The PH domain of human Arf-GAP with coiled-coil, ANK repeat and PH domain-containing protein 1 poses a problem of mixed chemistry. The site considered here sets aromatic rings among arginines, lysines and acidic groups, spread mostly over strands and loops. A binder has to cover the greasy parts while leaving the charges with either water or a suitable partner.

The target sequence: GLVMEGHLFKRASNAFKTWSRRWFTIQSNQLVYQKKYKDPVTVVVDDLRLCTVKLCPDSERRFCFEVVSTSKSCLLQADSERLLQLWVSAVQSSIA

The starting design, a 93-residue minibinder: GGVDEFGRPYLEFDSAEEMVAYVERKRRREGKRLSRRQRELLRFFVRELKREDPDNAIVFQINLPEYAEFETPEDRMLDFMVRRAERARRRQQ

The predicted pose of the binder on its target:
Amino acid sequence: GLVMEGHLFKRASNAFKTWSRRWFTIQSNQLVYQKKYKDPVTVVVDDLRLCTVKLCPDSERRFCFEVVSTSKSCLLQADSERLLQLWVSAVQSSIA
Amino acid sequence: GGVDEFGRPYLEFDSAEEMVAYVERKRRREGKRLSRRQRELLRFFVRELKREDPDNAIVFQINLPEYAEFETPEDRMLDFMVRRAERARRRQQ
């Protein structure tokens, strides 16, 4: 079932290191996002059970966390400390 | 739009093209033009970003300390895009 959803800032994996803001969802052990409501989802992490989550205290931005898979990582930023803790907990619960 | 983690405004663009168009429009209202070099670098920025990330929406945080020397958001955005394009183009050469 649905574990967590909401907006996050995401740093792109391009050479320009641009940021975007997307609606993210954790459901069925997947982390996905949508550009707009009803758009097709983009799968960021296909199986969260194979990932780790890291807090990023040395990041130039606050409230950042990283979801690290076997082949890549995804740097995300929540809107507040409270939301950071909720997102980290949601990812951690999907790992277990 | 909205506010960032410091309560400062940010702007959202659905694409790199939209961000460039915004900058050009704002600067035109102030009688400012882009140089030939700046136009070339912005075209490179848009082209390469689209190649690497077809979903090339951009959020720009306007009031980061590194932009304190620029008076307007559009000048800050221009500097961001130009510097990133210069760095990336240099790596390809």

Nothing here was measured; all structures and binding outcomes are computational predictions. In each round, a script made one or more swaps in the binder, and the variant was compared with the best design up to that point, the current lead.

Round 1 tried F44A/V82A/R84Q. In the binder, Phe44 on helix 2 grazed target Phe16, while on helix 3 Val82 had no lasting target contact and Arg84 hydrogen-bonded to the Phe16 backbone. The predicted outcome for engagement of the target was a large loss, and the starting design stayed. The variant could not be placed reliably. Losing the hydrogen bond or loosening the helices could explain this, but the swaps were not tested separately.

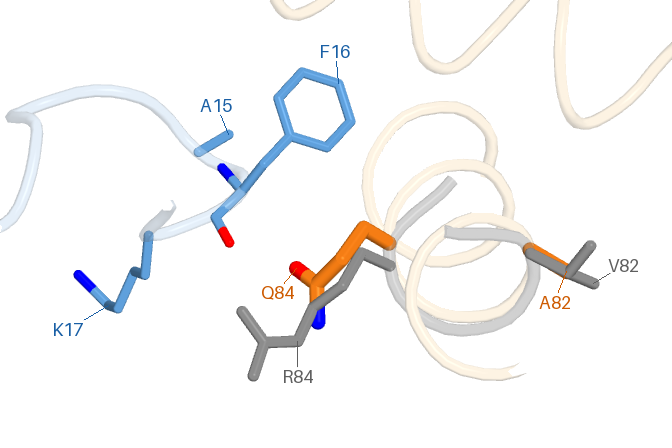
R84Q and V82A overlaid on the earlier pose near target Ala15, Phe16 and Lys17, with old side chains gray, new ones orange and target residues blue. Each close-up shows one of several predicted models, with close polar atoms joined by dashes; the description keeps to bonds found in a majority of the models.

Round 2 made the single swap V59A. On binder strand 3, Val59 rested against target Phe9, Ser20 and Arg21 and shared a backbone hydrogen bond with Trp19. Carrying V59A, the binder was predicted to attach far more firmly, and it became the current lead.

Alanine kept all of those contacts. Elsewhere, binder Asp4 and Phe6 settled against target Asp79, and Phe6 also met Ser80, while binder Glu5 lost its hydrogen bonds to target Arg62 and Gln77 and its contact with Phe63. Valine usually suits a strand, but backbone pairing leaves a side chain little freedom to move aside. A lone methyl group probably let the binder sit more comfortably.

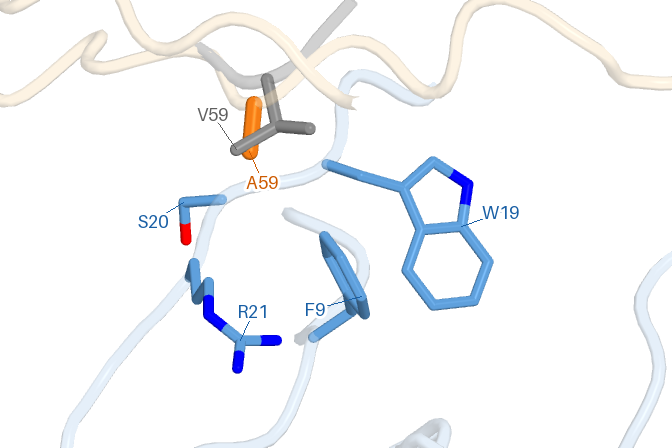
V59A with target Phe9, Trp19, Ser20 and Arg21.

Round 3 tested A85T on helix 3, where the alanine only brushed target Phe16. The modelled association was on par with that of the current lead, and the swap was not kept. Threonine made the same faint contact, apparently too peripheral for its extra atoms to matter.

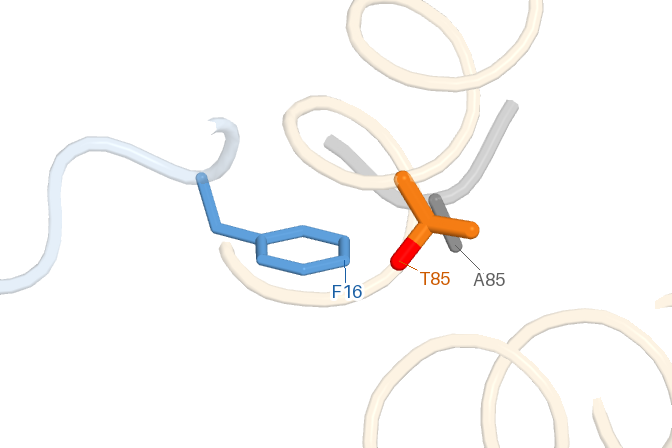
A85T beside target Phe16.

Round 4 combined D4T/E52Q/D79A. Binder Asp4, on strand 1, lay against the similarly charged target Asp79. Binder Glu52, on helix 2, touched target Asn14 and Ala15 and hydrogen-bonded to the Ala15 backbone. The binder's own Asp79, on helix 3, had no regular target partner. This variant was the stronger binder in the predictions and became the current lead.

Thr4 lay against target Phe9 and Asp79, Gln52 kept the hydrogen bond, and binder Arg8 gained one to the backbone of target Ala78. Relief of the repulsion at position 4 is a plausible reason, though all three swaps removed negative charge and none was isolated.

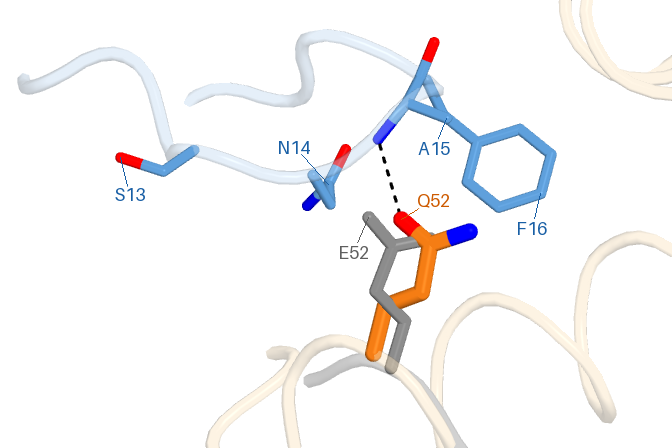
E52Q with target Ser13, Asn14, Ala15 and Phe16.

Round 5 changed two binder loops with F6V/A57S. Phe6 had leaned on target Ser80, and Ala57 had skimmed target Trp19, Ser20, Arg22 and Lys35. Predicted binding remained comparable, so neither swap was kept. Val6 still reached Ser80, Ser57 hydrogen-bonded to Arg22, and binder Ala59 lost touch with target Arg21. A new hydrogen bond may bring little when it merely replaces one to water.

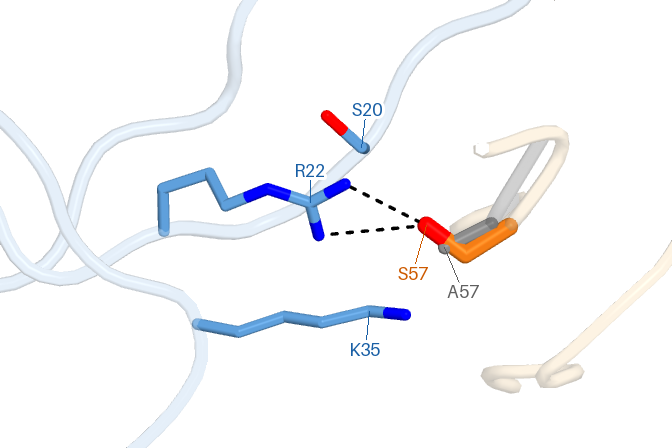
A57S with target Ser20, Arg22 and Lys35.

Round 6 tried Q61L on strand 3, where the glutamine touched target Phe9 and hydrogen-bonded to Gln77. The variant showed essentially unchanged computed binding and was set aside. Leucine kept the ring contact without the hydrogen bond, suggesting that this bond was dispensable or offset by shifts elsewhere.

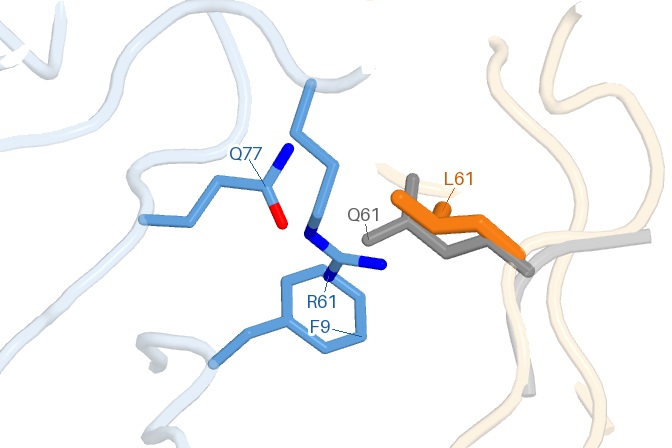
Q61L with target Phe9, Arg61 and Gln77.

Round 7, F6Y, added a hydroxyl to the loop ring that rested on target Ser80. The predicted outcome for engagement was no real change, and the current lead stood. Tyr6 held no persistent target contact, so the ring had probably contributed little.

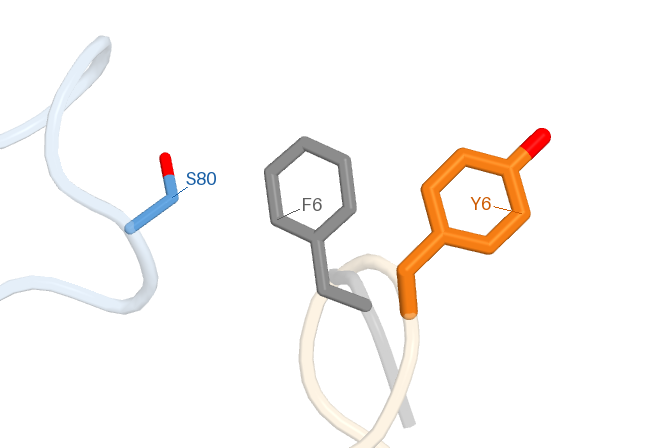
F6Y beside target Ser80.

Round 8 paired E5K/F80I. Binder Glu5, in a loop, lightly touched target Asp79 and Leu83, while binder Phe80, on helix 3, sat against target Thr18. Carrying both swaps, the binder was expected to attach far less firmly, and they were dropped. No dependable bound arrangement emerged. The charge reversal, the loss of a ring that may have braced helix 3, or both could have been responsible.

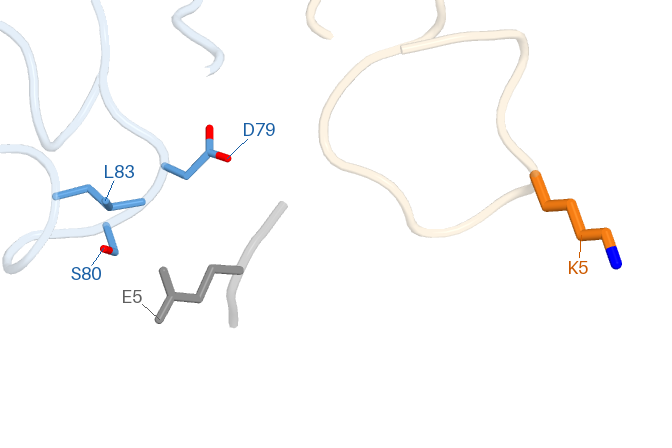
E5K overlaid on the earlier pose near target Asp79, Ser80 and Leu83.

Round 9 tested E12Q/A59I. Binder Glu12, on strand 2, grazed target Arg21, and binder Ala59 held its place against target Phe9, Ser20 and Arg21. Predicted binding deteriorated sharply, leaving the current lead in place.

Gln12 behaved much as glutamate had. Ile59 kept the backbone bond to target Trp19 and even added packing against it. Together with the valine comparison, this suggests that a branched side chain crowds the strand pairing, although E12Q may have contributed. Touching more of the target need not mean fitting it better.

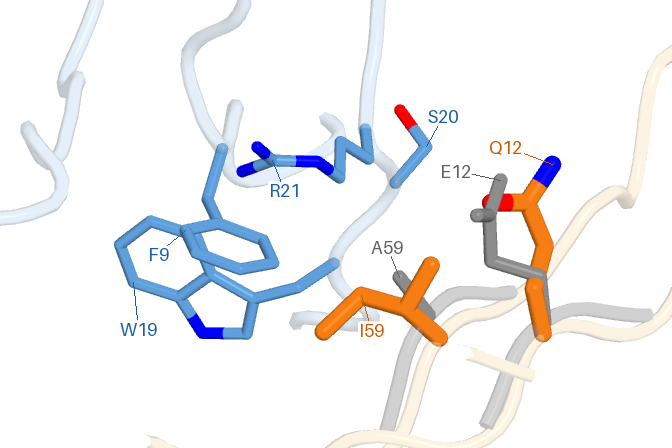
A59I and E12Q with target Phe9, Trp19, Ser20 and Arg21.

Round 10 introduced I58N/L64Q. Binder Ile58, on strand 3, lay against target Thr18, and binder Leu64, in a loop, against target Arg61. The modelled association was disfavored relative to the current lead, which stayed. Asn58 still met Thr18, but Gln64 scarcely reached Arg61. Amides cost more to pull out of water than hydrocarbons do, which may have made them poorer partners for the carbon portions of these target residues.

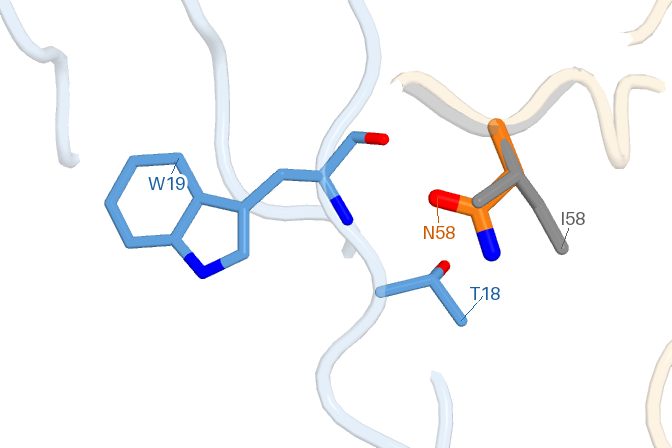
I58N with target Thr18 and Trp19.

Round 11 tried Q61M/F80N/A88L. The outgoing glutamine contacted target Phe9 and Gln77, the phenylalanine Thr18, and the alanine, on helix 3, Phe16. The variant was predicted to be the weaker binder and was not kept.

Met61 spread across target Phe9, Gln77 and Asp79, and Leu88 across target Ala15 and Phe16, but Asn80 lost hold of the target. Both variants that replaced binder Phe80 had now fared worse, hinting that its ring mattered, though each carried other swaps.

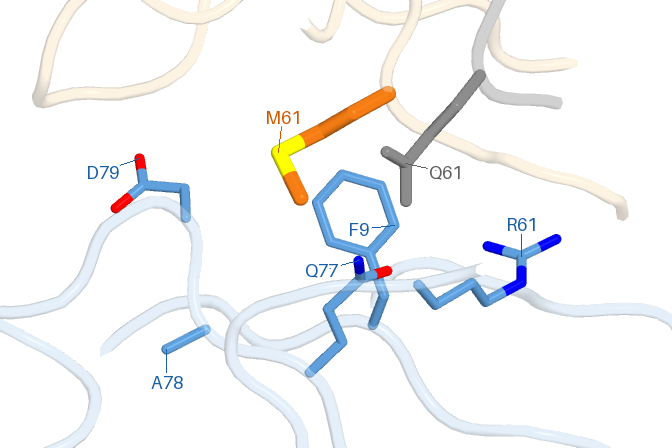
Q61M with target Phe9, Arg61, Gln77, Ala78 and Asp79.

Round 12 combined F6A/R8D. Binder Phe6 rested on target Ser80. Binder Arg8, on strand 2, hydrogen-bonded to the backbone of target Ala78 and Asp79 and lay against the latter. The variant showed better predicted binding and became the current lead.

Ala6 tucked against target Phe63 and Ser80 and paired its backbone with that of target Asp79. Asp8 formed a salt bridge to target Arg62, and binder Glu5 formed another to target Arg82. The smaller side chain may have let the loop approach, while the acid complemented a nearby positive charge. Their separate contributions remain unknown.

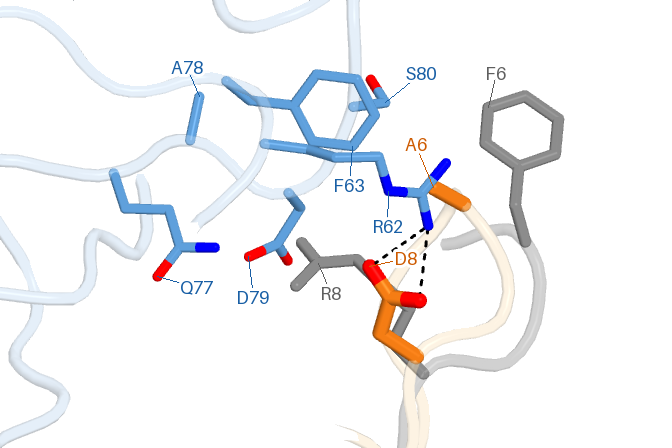
R8D and F6A with target Arg62, Phe63, Gln77, Ala78, Asp79 and Ser80.

Round 13 tested D53M/Q61A/R84F. The loop aspartate hydrogen-bonded to target Asn14, and the glutamine contacted target Phe9 and Gln77. Binder Arg84 lay along target Phe16 and bonded to its backbone and that of Lys17. The predicted outcome for engagement was a heavy loss, and the swaps were discarded.

No trustworthy pose was available to explain it. Phenylalanine cannot supply arginine's side-chain hydrogen bonds, and the earlier variant containing R84Q also fared very badly, so Arg84 is a reasonable but unproven suspect.

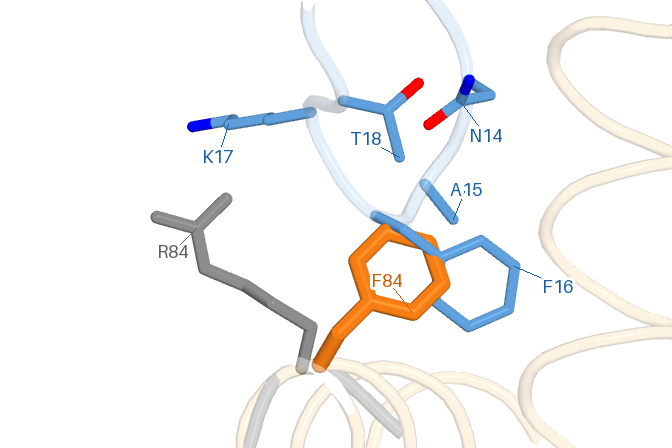
R84F overlaid on the earlier pose near target Asn14, Ala15, Phe16, Lys17 and Thr18.

Round 14 brought Y10F/D53Q/A85Y. Binder Tyr10, on strand 2, touched target Phe9 and Arg21 and hydrogen-bonded to the latter. The aspartate bonded to target Asn14, and the alanine brushed target Phe16. This binder was predicted to attach with about equal firmness and was not adopted.

Phe10 kept the packing and Gln53 the hydrogen bond. Tyr85 met target Phe16 as binder Phe44 left it, perhaps an even trade. The hydroxyl at position 10 appeared optional.

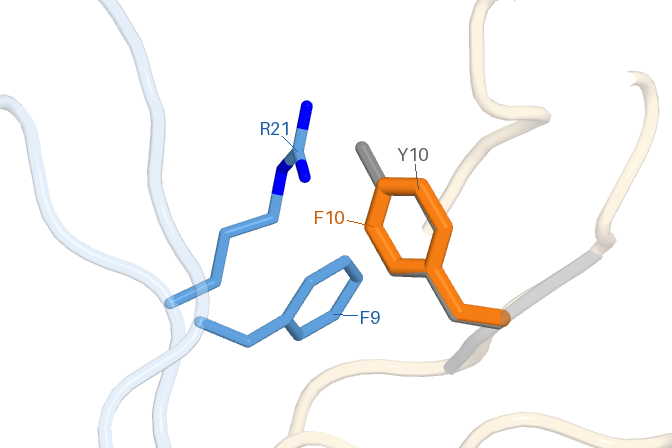
Y10F with target Phe9 and Arg21.

Round 15 replaced two loop acids with D55G/E66H. Binder Asp55 formed salt bridges with target Arg22 and Lys35, whereas binder Glu66 sat near another acid, target Glu60. The computed association was on par with that of the current lead, which was retained. Neither new residue kept a stable target contact. Lost attraction and relieved repulsion may have cancelled, or both may have been weak.

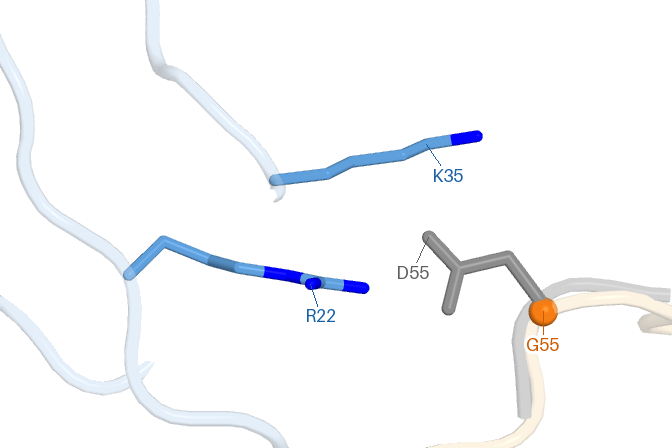
D55G with target Arg22 and Lys35.

Round 16 tried E5D/Y10E. Binder Glu5 hydrogen-bonded to target Ser80, touched Leu83 and paired with Arg82, while binder Tyr10 covered target Phe9 and Arg21. Predicted binding deteriorated, and the pair was dropped.

The shorter Asp5 lost its target contacts. Glu10 still touched Phe9 and formed a salt bridge to target Arg61, but binder Thr4 and Ala6 both lost packing. New charge pairing apparently could not make up for the missing ring and the loosened loop.

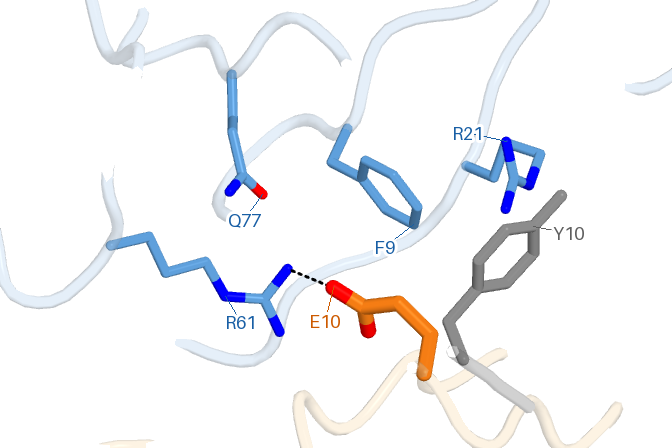
Y10E with target Phe9, Arg21, Arg61 and Gln77.

Round 17 tested A57P/Q61M. The loop alanine skimmed target Trp19, Ser20 and Arg22, and the glutamine met target Phe9 and Gln77. The variant showed roughly unchanged modelled binding and was passed over. Pro57 pressed against Arg22 and Met61 against Phe9 and Gln77. Binder Ala59 and Leu64 slipped from target Arg21 and Arg61 respectively, possibly offsetting any benefit.

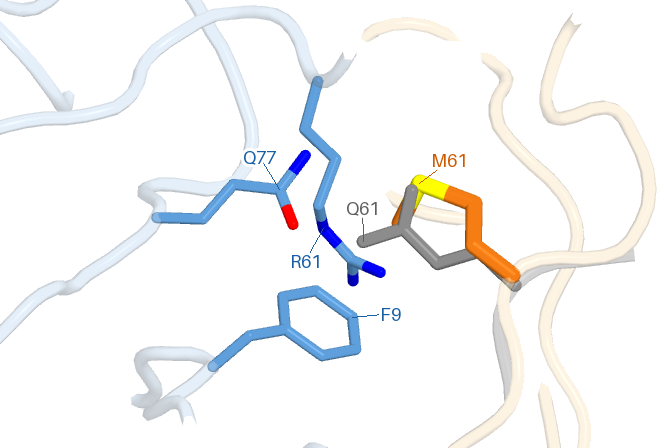
Q61M with target Phe9, Arg61 and Gln77.

Round 18 paired L49Y/D55A. Binder Leu49, on helix 2, lay against target Asn14 and Phe16, and binder Asp55 bridged target Arg22 and Lys35. The predicted outcome for engagement was little change, so the current lead stayed.

Tyr49 kept the Phe16 contact and hydrogen-bonded to target Thr18, while Ala55 bonded to Lys35 through its backbone. Position 55 had again given up its salt bridges without evident cost, suggesting that they were worth little.

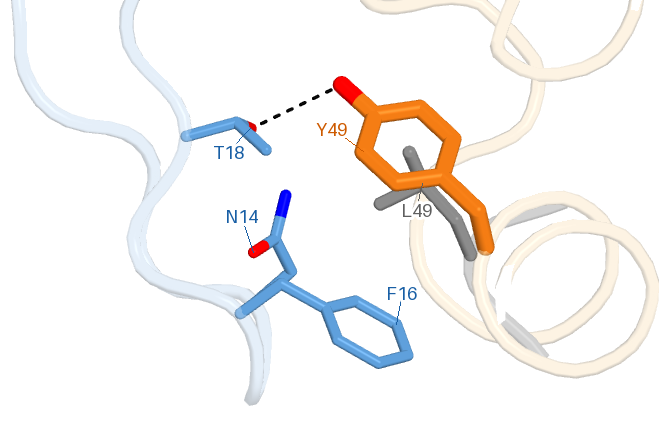
L49Y with target Asn14, Phe16 and Thr18.

Round 19 tried F45L/E66M. Binder Phe45, on helix 2, spanned target Phe16 and Thr18, and binder Glu66 still neighbored target Glu60. Carrying these swaps, the binder was expected to attach about as firmly as before, and they were not kept. Leu45 held only Phe16, Met66 rested on Glu60, and binder Gln61 left target Phe9. Once more, removing the like-charge pairing brought no visible net benefit, so that repulsion was probably mild.

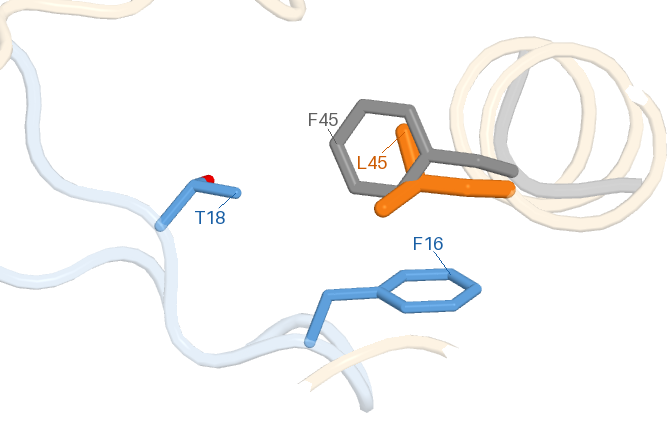
F45L with target Phe16 and Thr18.

The best design overall was the one from round 12, carrying D4T/F6A/R8D/E52Q/V59A/D79A. It ranked far above the start in predicted binding, and its interface was modelled with confidence.

Its sequence: GGVTEAGDPYLEFDSAEEMVAYVERKRRREGKRLSRRQRELLRFFVRELKRQDPDNAIAFQINLPEYAEFETPEDRMLAFMVRRAERARRRQQ

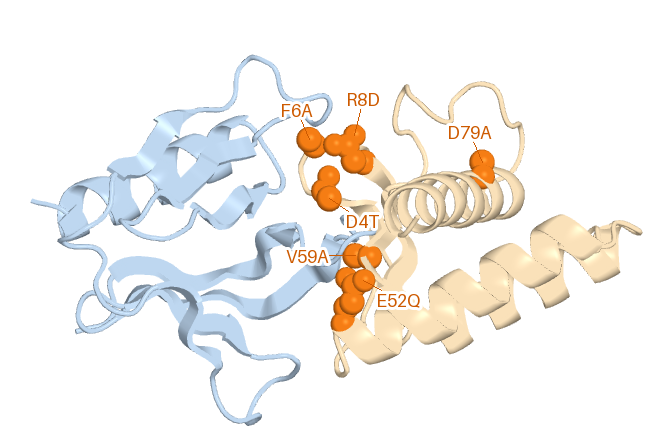
The whole final complex, with the target pale blue, the binder pale orange and side chains that differ from the start as orange spheres.

For this target, the predictions favor a close backbone fit. The clearest preference is alanine at binder position 59, paired with target Trp19 and flanked by nonpolar Ile58 on target Thr18. They also favor an aromatic ring at position 10 over target Phe9 and Arg21. Near target Asp79, the preferred binder combination is neutral Thr4 and small Ala6, with Glu5 and Asp8 reaching target Arg82 and Arg62 respectively.

Around target Phe16, the favored binder supplies a largely nonpolar cradle of Phe44, Phe45, Leu49 and Ala88. Its Gln52 and Arg84 hydrogen-bond to that target loop's backbone, and its Phe80 covers target Thr18. Binder positions 55, 57, 61, 66 and 85 appear more forgiving.

The predictions argue against branched bulk at binder position 59, an acid at 4 or 10, polar replacements at 58 and 64, and giving up Phe80 or Arg84. Apart from the preference for alanine over valine at 59, these warnings rest on grouped swaps and remain inferences.